# Interface mutations in a minibinder against a bacterial restriction endonuclease

The target is a bacterial restriction endonuclease, or possibly one domain of it. Its binding site is largely helical, with nonpolar side chains bordered by charged residues and loops. The binder has 84 residues and approaches the site with three helices.

Target sequence: MYSALPRSSSERIDNIGGRELGKCWESLIVEACKGAPGYKPALRVGGDEPCDLRLGQYAIDTKYRIGSGDSGTLKKFKDYGGLLRDKGYTPILLFLRKDNLPAAITACKNGGWEIYTEQASFDFVREKCGFDIKNYLTTKARSYLLTRLSGLASGL

Starting binder sequence: DEEEEEEEEEELRRQMRLAIILIEAYISDYEDSDDREEKRFTRRLERLKDRLIDLLEDDDPDLEDVIDLLSRTERYIMRFEESR

Predicted structure:
Amino acid sequence: MYSALPRSSSERIDNIGGRELGKCWESLIVEACKGAPGYKPALRVGGDEPCDLRLGQYAIDTKYRIGSGDSGTLKKFKDYGGLLRDKGYTPILLFLRKDNLPAAITACKNGGWEIYTEQASFDFVREKCGFDIKNYLTTKARSYLLTRLSGLASGL
Amino acid sequence: DEEEEEEEEEELRRQMRLAIILIEAYISDYEDSDDREEKRFTRRLERLKDRLIDLLEDDDPDLEDVIDLLSRTERYIMRFEESR
Repeated sequence: MYSALPRSSSERIDNIGGRELGKCWESLIVEACKGAPGYKPALRVGGDEPCDLRLGQYAIDTKYRIGSGDSGTLKKFKDYGGLLRDKGYTPILLFLRKDNLPAAITACKNGGWEIYTEQASFDFVREKCGFDIKNYLTTKARSYLLTRLSGLASGL
Repeated sequence: DEEEEEEEEEELRRQMRLAIILIEAYISDYEDSDDREEKRFTRRLERLKDRLIDLLEDDDPDLEDVIDLLSRTERYIMRFEESR
């Protein structure tokens, strides 16, 4: 059983940590955009979910980082972009990281995805939704420290 | 009380994930910097991120260690912001 073997930091990010961080990134984007005009939840087509949310003409998918992908997975990136365009959407990919697998980026571009990474992703959300994610996270970090120092969570 | 500890652990895990995303945003801002202070900031943030990932992957982390690491991360970021 190989699940107990040590892994490098990059492998951990690409495996278990990446899944949890990807969900966090997705939730952050969805929460930031819920209040914006034209928000709709994820699009589902059959058993597939080609994007995580919609905003007017945009169909937005979110990724922390794509570090791997076989040819079938890369074909899915291309096919989903086409599907979204066929439904009248402009497909948008918001990556948190810039160090994505080049073949995956190529597949997304071939599928017609407009790709944003790092600051460009934060800028997209601020421009389209009026929500400054960096400021929110900075403010939340300060609020957390004040809450713990005050002992708010643990009376006894 | 077991239920209160489980809720606290889940909240702390959420805070660790948010802290990692915040760290990524800061590292992105300064990744091409030639300034010595900004380079030290990103290097320290990389180490804090690695430790947060280690705790996030731990099935049964010491919650005091998590709280200490989150507090150190917040204070370090706030001090950098205030020194700007």

All structures and binding effects here are computed, not measured, and may be mistaken. Each design mutates the best design so far and is compared with it. Mutations always refer to the binder.

## Helix 1 and the neighboring helix 3

The binder with A25W is predicted to be a weaker hit than the starting design. In helix 1, A25 rests against target F122 and K134, whereas the tryptophan variant has no reliable pose. The large ring probably lacks room.

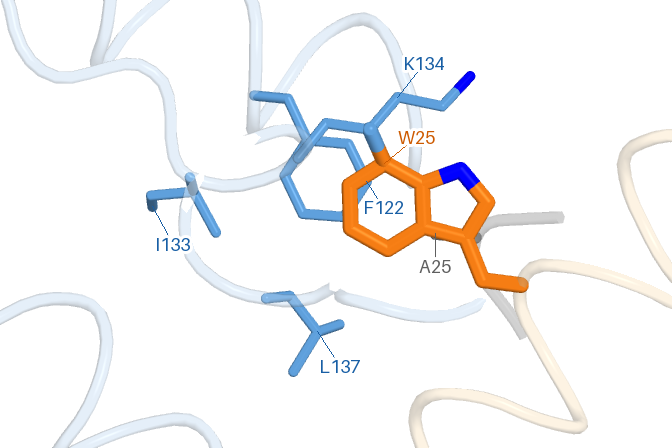
A25W near target F122, I133, K134 and L137, with the old side chain gray, the new one orange and target residues blue. In every panel, a dashed line is a polar contact in that particular model; only those that persist from model to model count as bonds in the text.

The M78K substitution is predicted to be neutral for affinity. The helix 3 methionine lies against target T138 and R142, while lysine finds no lasting partner. That packing appears dispensable, and M78 stays.

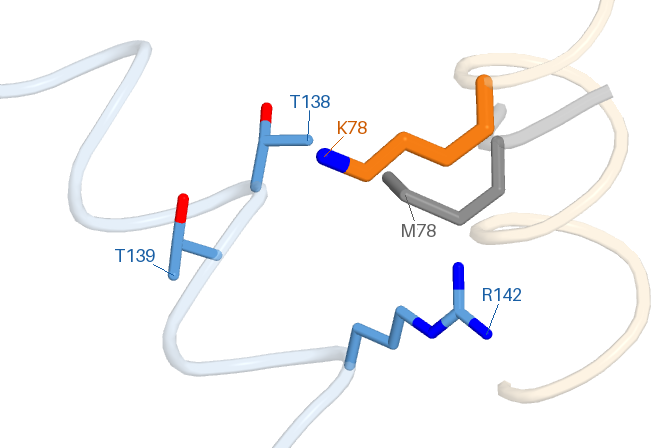
M78K near target T138, T139 and R142.

The L18F/L22Y variant is modelled to bind worse and is dropped. Binder L18 leaves target C24, L28, L137 and K140 on becoming phenylalanine and meets L145 instead, while position 22 stays on target L137. The pose shifts, suggesting that the two rings together fit poorly.

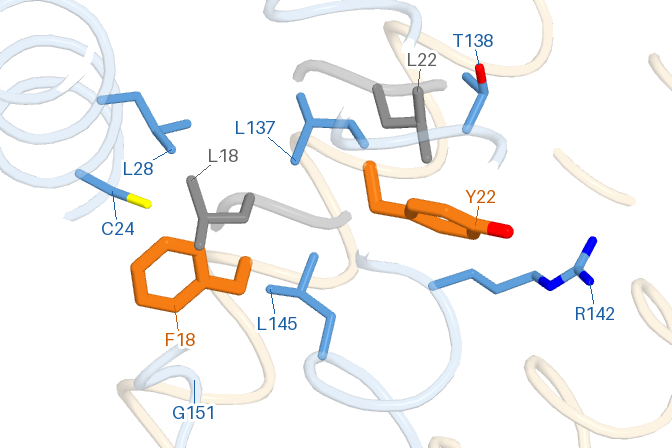
L18F/L22Y with target C24, L28, L137 and L145.

Predicted affinity after I20R/I67F is greatly reduced. Binder I20 in helix 1 and I67 in helix 3 only graze target Y64 and R148, respectively, yet the variant cannot be placed reliably. Such light contacts do not explain the loss.

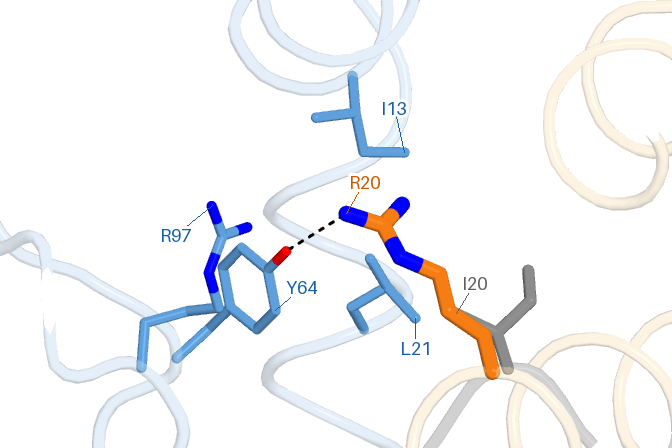
I20R near target I13, L21, Y64 and R97.

In the modelled complex, I21V is a strongly affinity-reducing change. Binder I21 sits among target C24, W25, L28 and L96, and with valine no dependable pose emerges. Valine is just one carbon smaller, so this hydrophobic pocket seems to need filling.

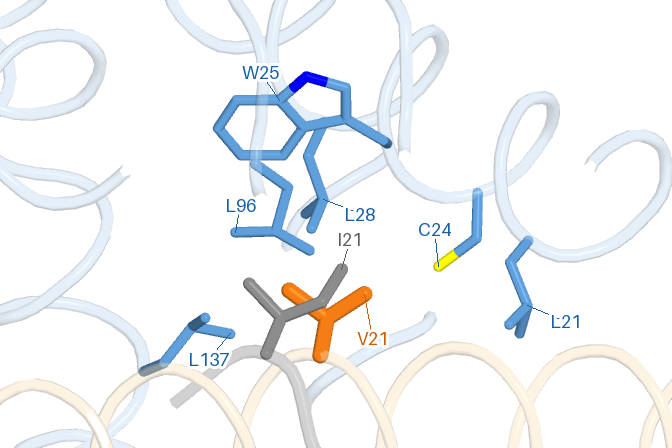
I21V among target C24, W25, L28 and L96.

With E74V, binding would probably be improved. The helix 3 glutamate lies against target A141, R142 and L145 without forming a salt bridge. Valine keeps the latter two contacts and plausibly avoids the cost of burying a charge beside leucine. Binder L70 also reaches target L145, and binder L22 and Y26 reach K134. E74V is carried forward.

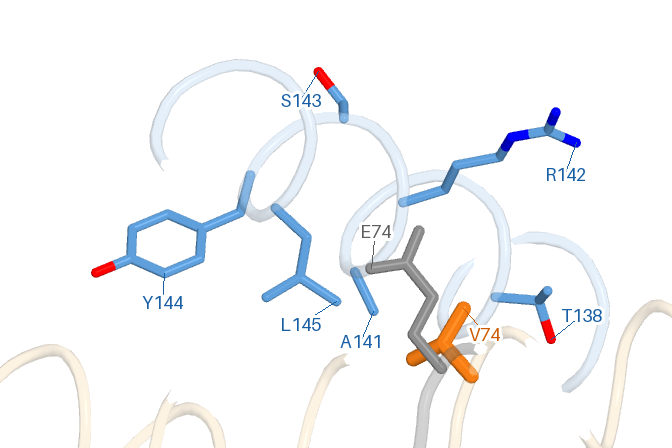
E74V beside target A141, R142 and L145.

## The helix 1 face and its flanks

The binder with D29K is predicted to be comparable to the best design so far. Lysine replaces the aspartate's salt bridge to target K134 with simple packing. Exposed ion pairs often contribute little because water competes for both charges, which may apply here. D29 is retained.

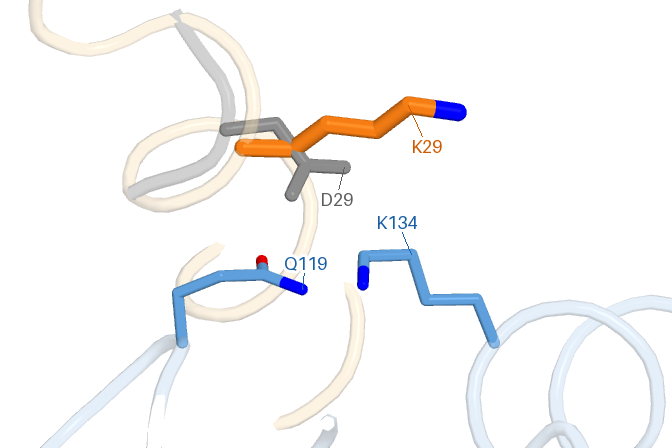
D29K near target Q119 and K134.

The I21Q/A25N substitutions sharply reduce predicted affinity, and no reliable pose remains. They put amides where isoleucine met the target's W25 pocket and alanine met target F122 and K134. Burying unpaired polar groups is a likely cost, though neither mutation is tested alone.

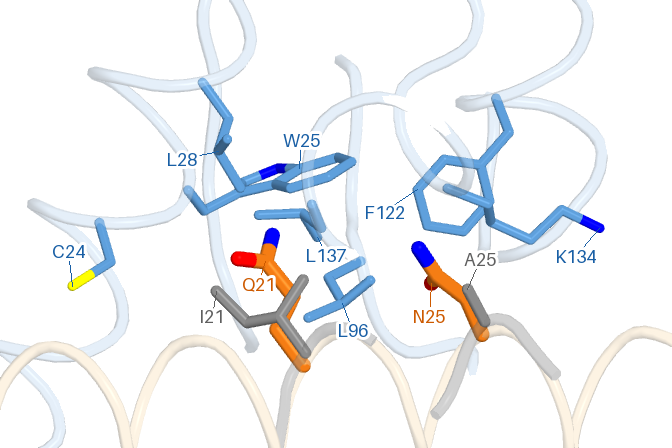
I21Q/A25N laid onto the earlier design's pose, with target W25, L96, F122 and K134.

The L22F/E24K variant is modelled to bind far worse and is discarded. Binder L22 had touched target K134 and L137, while E24 had a hydrogen bond to target Y64 and a salt bridge to R97. The variant has no trustworthy pose. Charge repulsion from R97, the added ring, or both could be responsible.

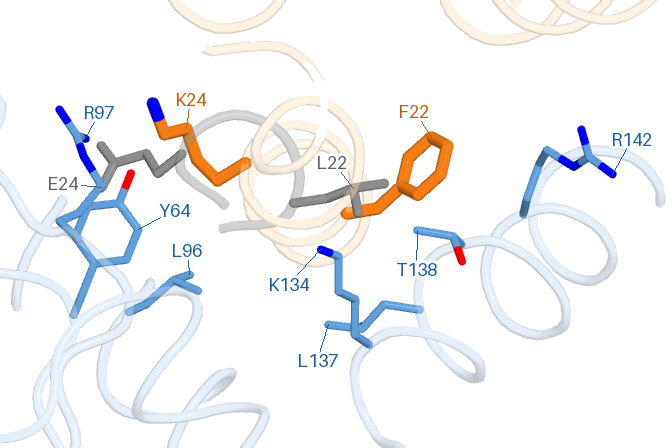
L22F/E24K near target Y64, R97, K134 and L137.

Predicted affinity after E24A/A25L is much lower. Alanine at 24 gives up the polar bonds to target Y64 and R97, and leucine at 25 keeps target F122 but exchanges K134 for L137. The pose shifts, and binder E8, E11 and L12 lose contacts with target R148 and Y144. Lost polar pairing and crowding at 25 are both plausible causes.

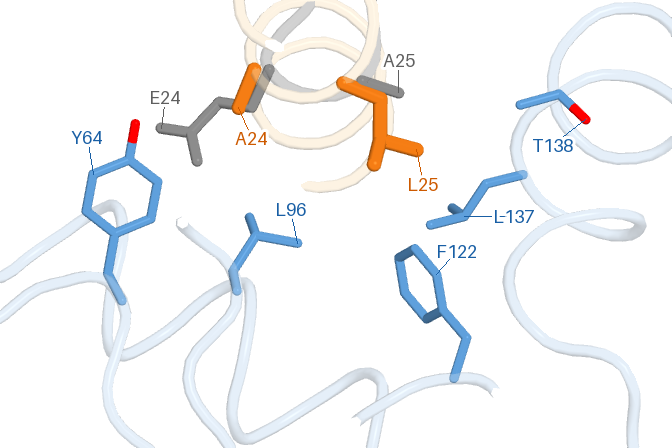
E24A/A25L with target Y64, L96, F122 and L137, the old binder laid onto the new pose.

For the modelled complex, Q15L/I21L is an affinity-enhancing change. Binder Q15 touched only target Y144, whereas leucine also reaches L145 and R148, a surface suited to a nonpolar side chain. At binder position 21, leucine keeps isoleucine's size and stays on target C24, trading W25, L28 and L96 for L137. The pose shifts, bringing binder L12 onto target L152 and passing the R148 salt bridge from binder E8 to E11. Both mutations are kept, with their separate effects unresolved.

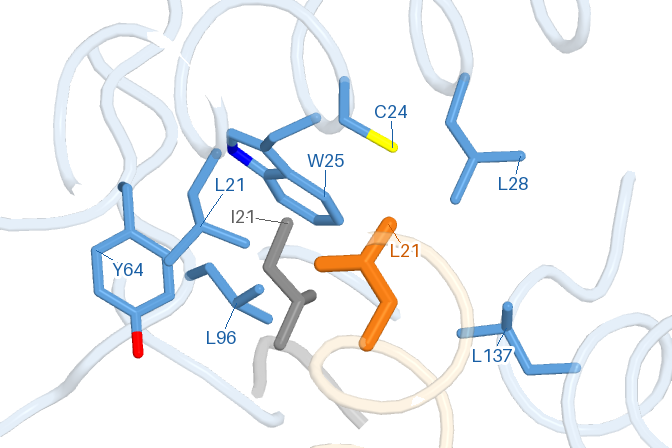
I21L among target C24, W25, L28, L96 and L137.

If I20V/L22K were made, binding would probably be compromised. Binder position 20 stays on target L21. At 22, leucine's packing against target L137, T138 and R142 gives way to a hydrogen bond with the L137 backbone and contact with R142. A positive charge beside that arginine may be unfavorable, although the smaller valine could also contribute.

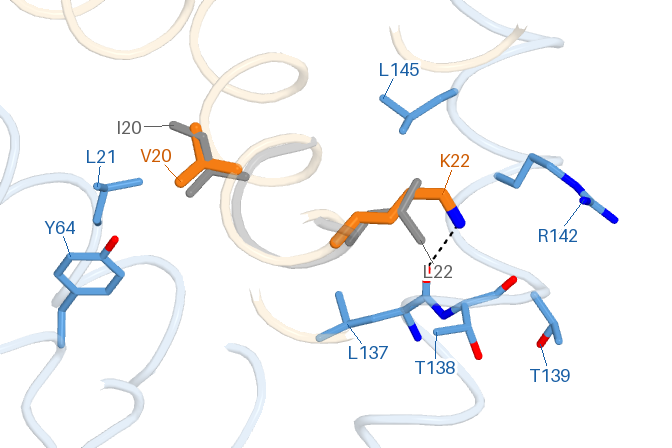
I20V/L22K near target L21, L137, T138 and R142.

The binder with L22Y alone is a weaker predicted hit than the best design so far. Tyrosine keeps leucine's contacts with target L137, T138 and R142 and adds L145, so lost contacts there cannot explain the result. Together with the earlier aromatic variants, it suggests that leucine's shape fits better than a ring.

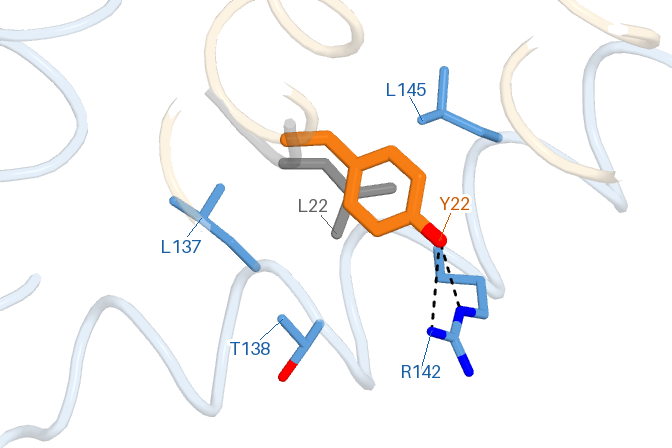
L22Y against target L137, T138, R142 and L145.

The E11M/I20R substitutions are expected to reduce affinity greatly. Methionine touches target R148 but cannot form the glutamate's salt bridge. Arginine at 20 still meets target L21, while binder R17 loses its salt bridge to target E20. Both designs containing I20R fare badly, which casts suspicion on a charge beside that leucine without isolating it.

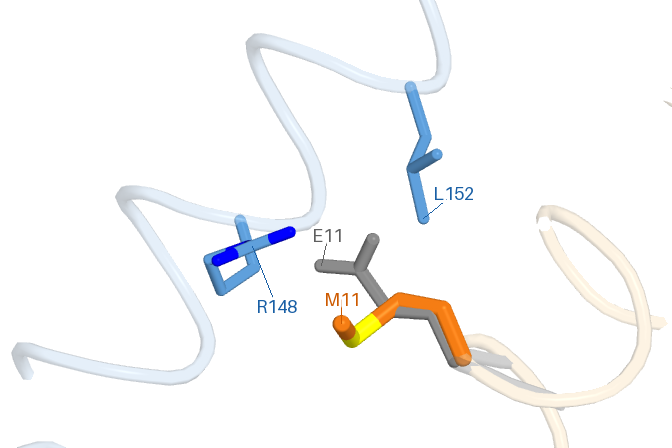
E11M near target R148 and L152, the old binder laid onto the new pose.

## Contacts around the rim

The D29N/E81P variant shows no predicted gain or loss and is not kept. Salt bridges from binder D29 to target K134 and from E81, in helix 3, to target R142 both disappear. Asparagine hydrogen-bonds to target E118, and proline has no stable contact. The bridges seem dispensable, though the pose differs, which makes that inference less secure.

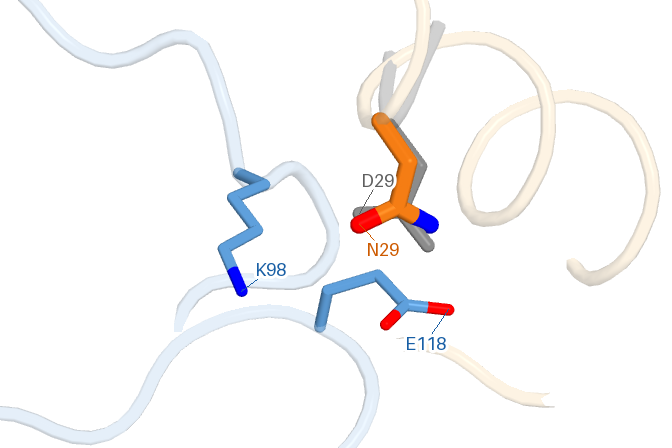
D29N near target K98 and E118, the old binder laid onto the new pose.

Predicted affinity after R17A/K49Q is improved. Alanine at 17 still contacts target E20, L21 and C24, despite losing arginine's salt bridge to E20. In helix 2, glutamine replaces a lysine that lay close to target R97 and hydrogen-bonds to that arginine. Relief of repulsion and a closer fit at 17 may each help, and both mutations are carried forward.

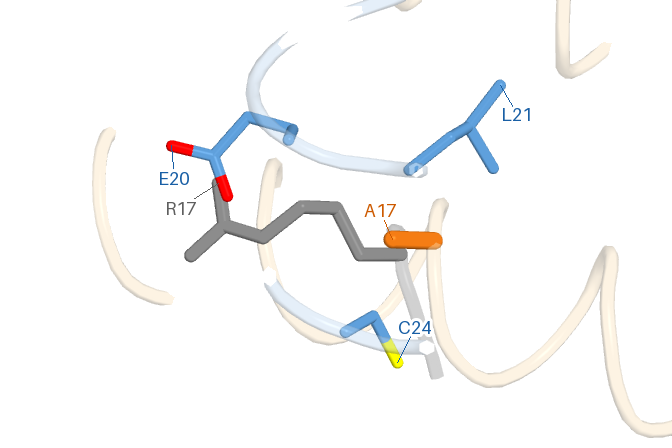
R17A against target E20, L21 and C24.

In the computed complex, S28I/L70Y is an affinity-enhancing change. Isoleucine at 28 loses serine's hydrogen bond to target Q119 but packs against both E118 and Q119. In helix 3, L70 touched target L149, whereas tyrosine spans L145, L146 and L149 and hydrogen-bonds to the R142 backbone. Binder L15 and A19 gain contacts on the same target helix. Broader nonpolar coverage plausibly explains the gain, and the pair is kept together.

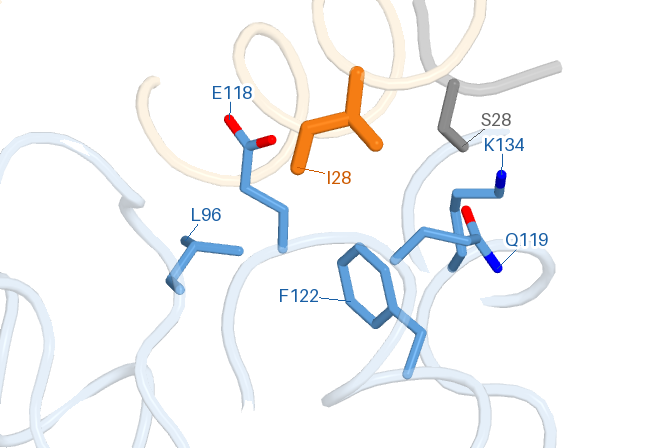
S28I near target E118, Q119, F122 and K134.

## The resulting interface

The best design overall carries Q15L/R17A/I21L/S28I/K49Q/L70Y/E74V. It is predicted to bind far better than the starting design, with a confidently modelled interface.

Its sequence is: DEEEEEEEEEELRRLMALAILLIEAYIIDYEDSDDREEKRFTRRLERLQDRLIDLLEDDDPDLEDVIDLYSRTVRYIMRFEESR

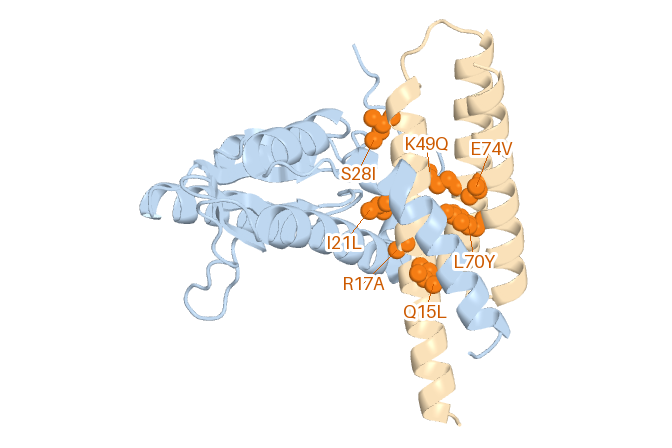
The whole final complex, with the target pale blue, the binder pale orange and side chains that differ from the start as orange spheres.

The predictions favor a nonpolar face on binder helix 1. This has leucine at 15 against target L145, R148 and L149, leucine at 18 against C24, L28, Y144 and L145, leucine at 21 in the pocket around W25 and L96, and leucine at 22 against L137 and R142. Alanine suits binder position 25. Helix 3 extends the face with V74 against target R142 and Y70 across the target's leucines, while helix 1 also carries A17 and I28. Apart from E74V, the gains come from paired mutations, so individual credit is uncertain.

Around this face, the models favor keeping binder E24 near target R7 and R97 and E11 near target R148, although each is changed only in combination. They also favor neutral glutamine at binder position 49, which ends up hydrogen-bonded to target R7. Positions 29, 78 and 81 appear more tolerant.

The changes to avoid, on these predictions, are valine at binder position 21, tyrosine at 22 and tryptophan at 25. Paired mutations also caution against arginine at 20, phenylalanine at 18 or 22, lysine at 22 or 24, leucine at 25, and polar side chains at 21 and 25.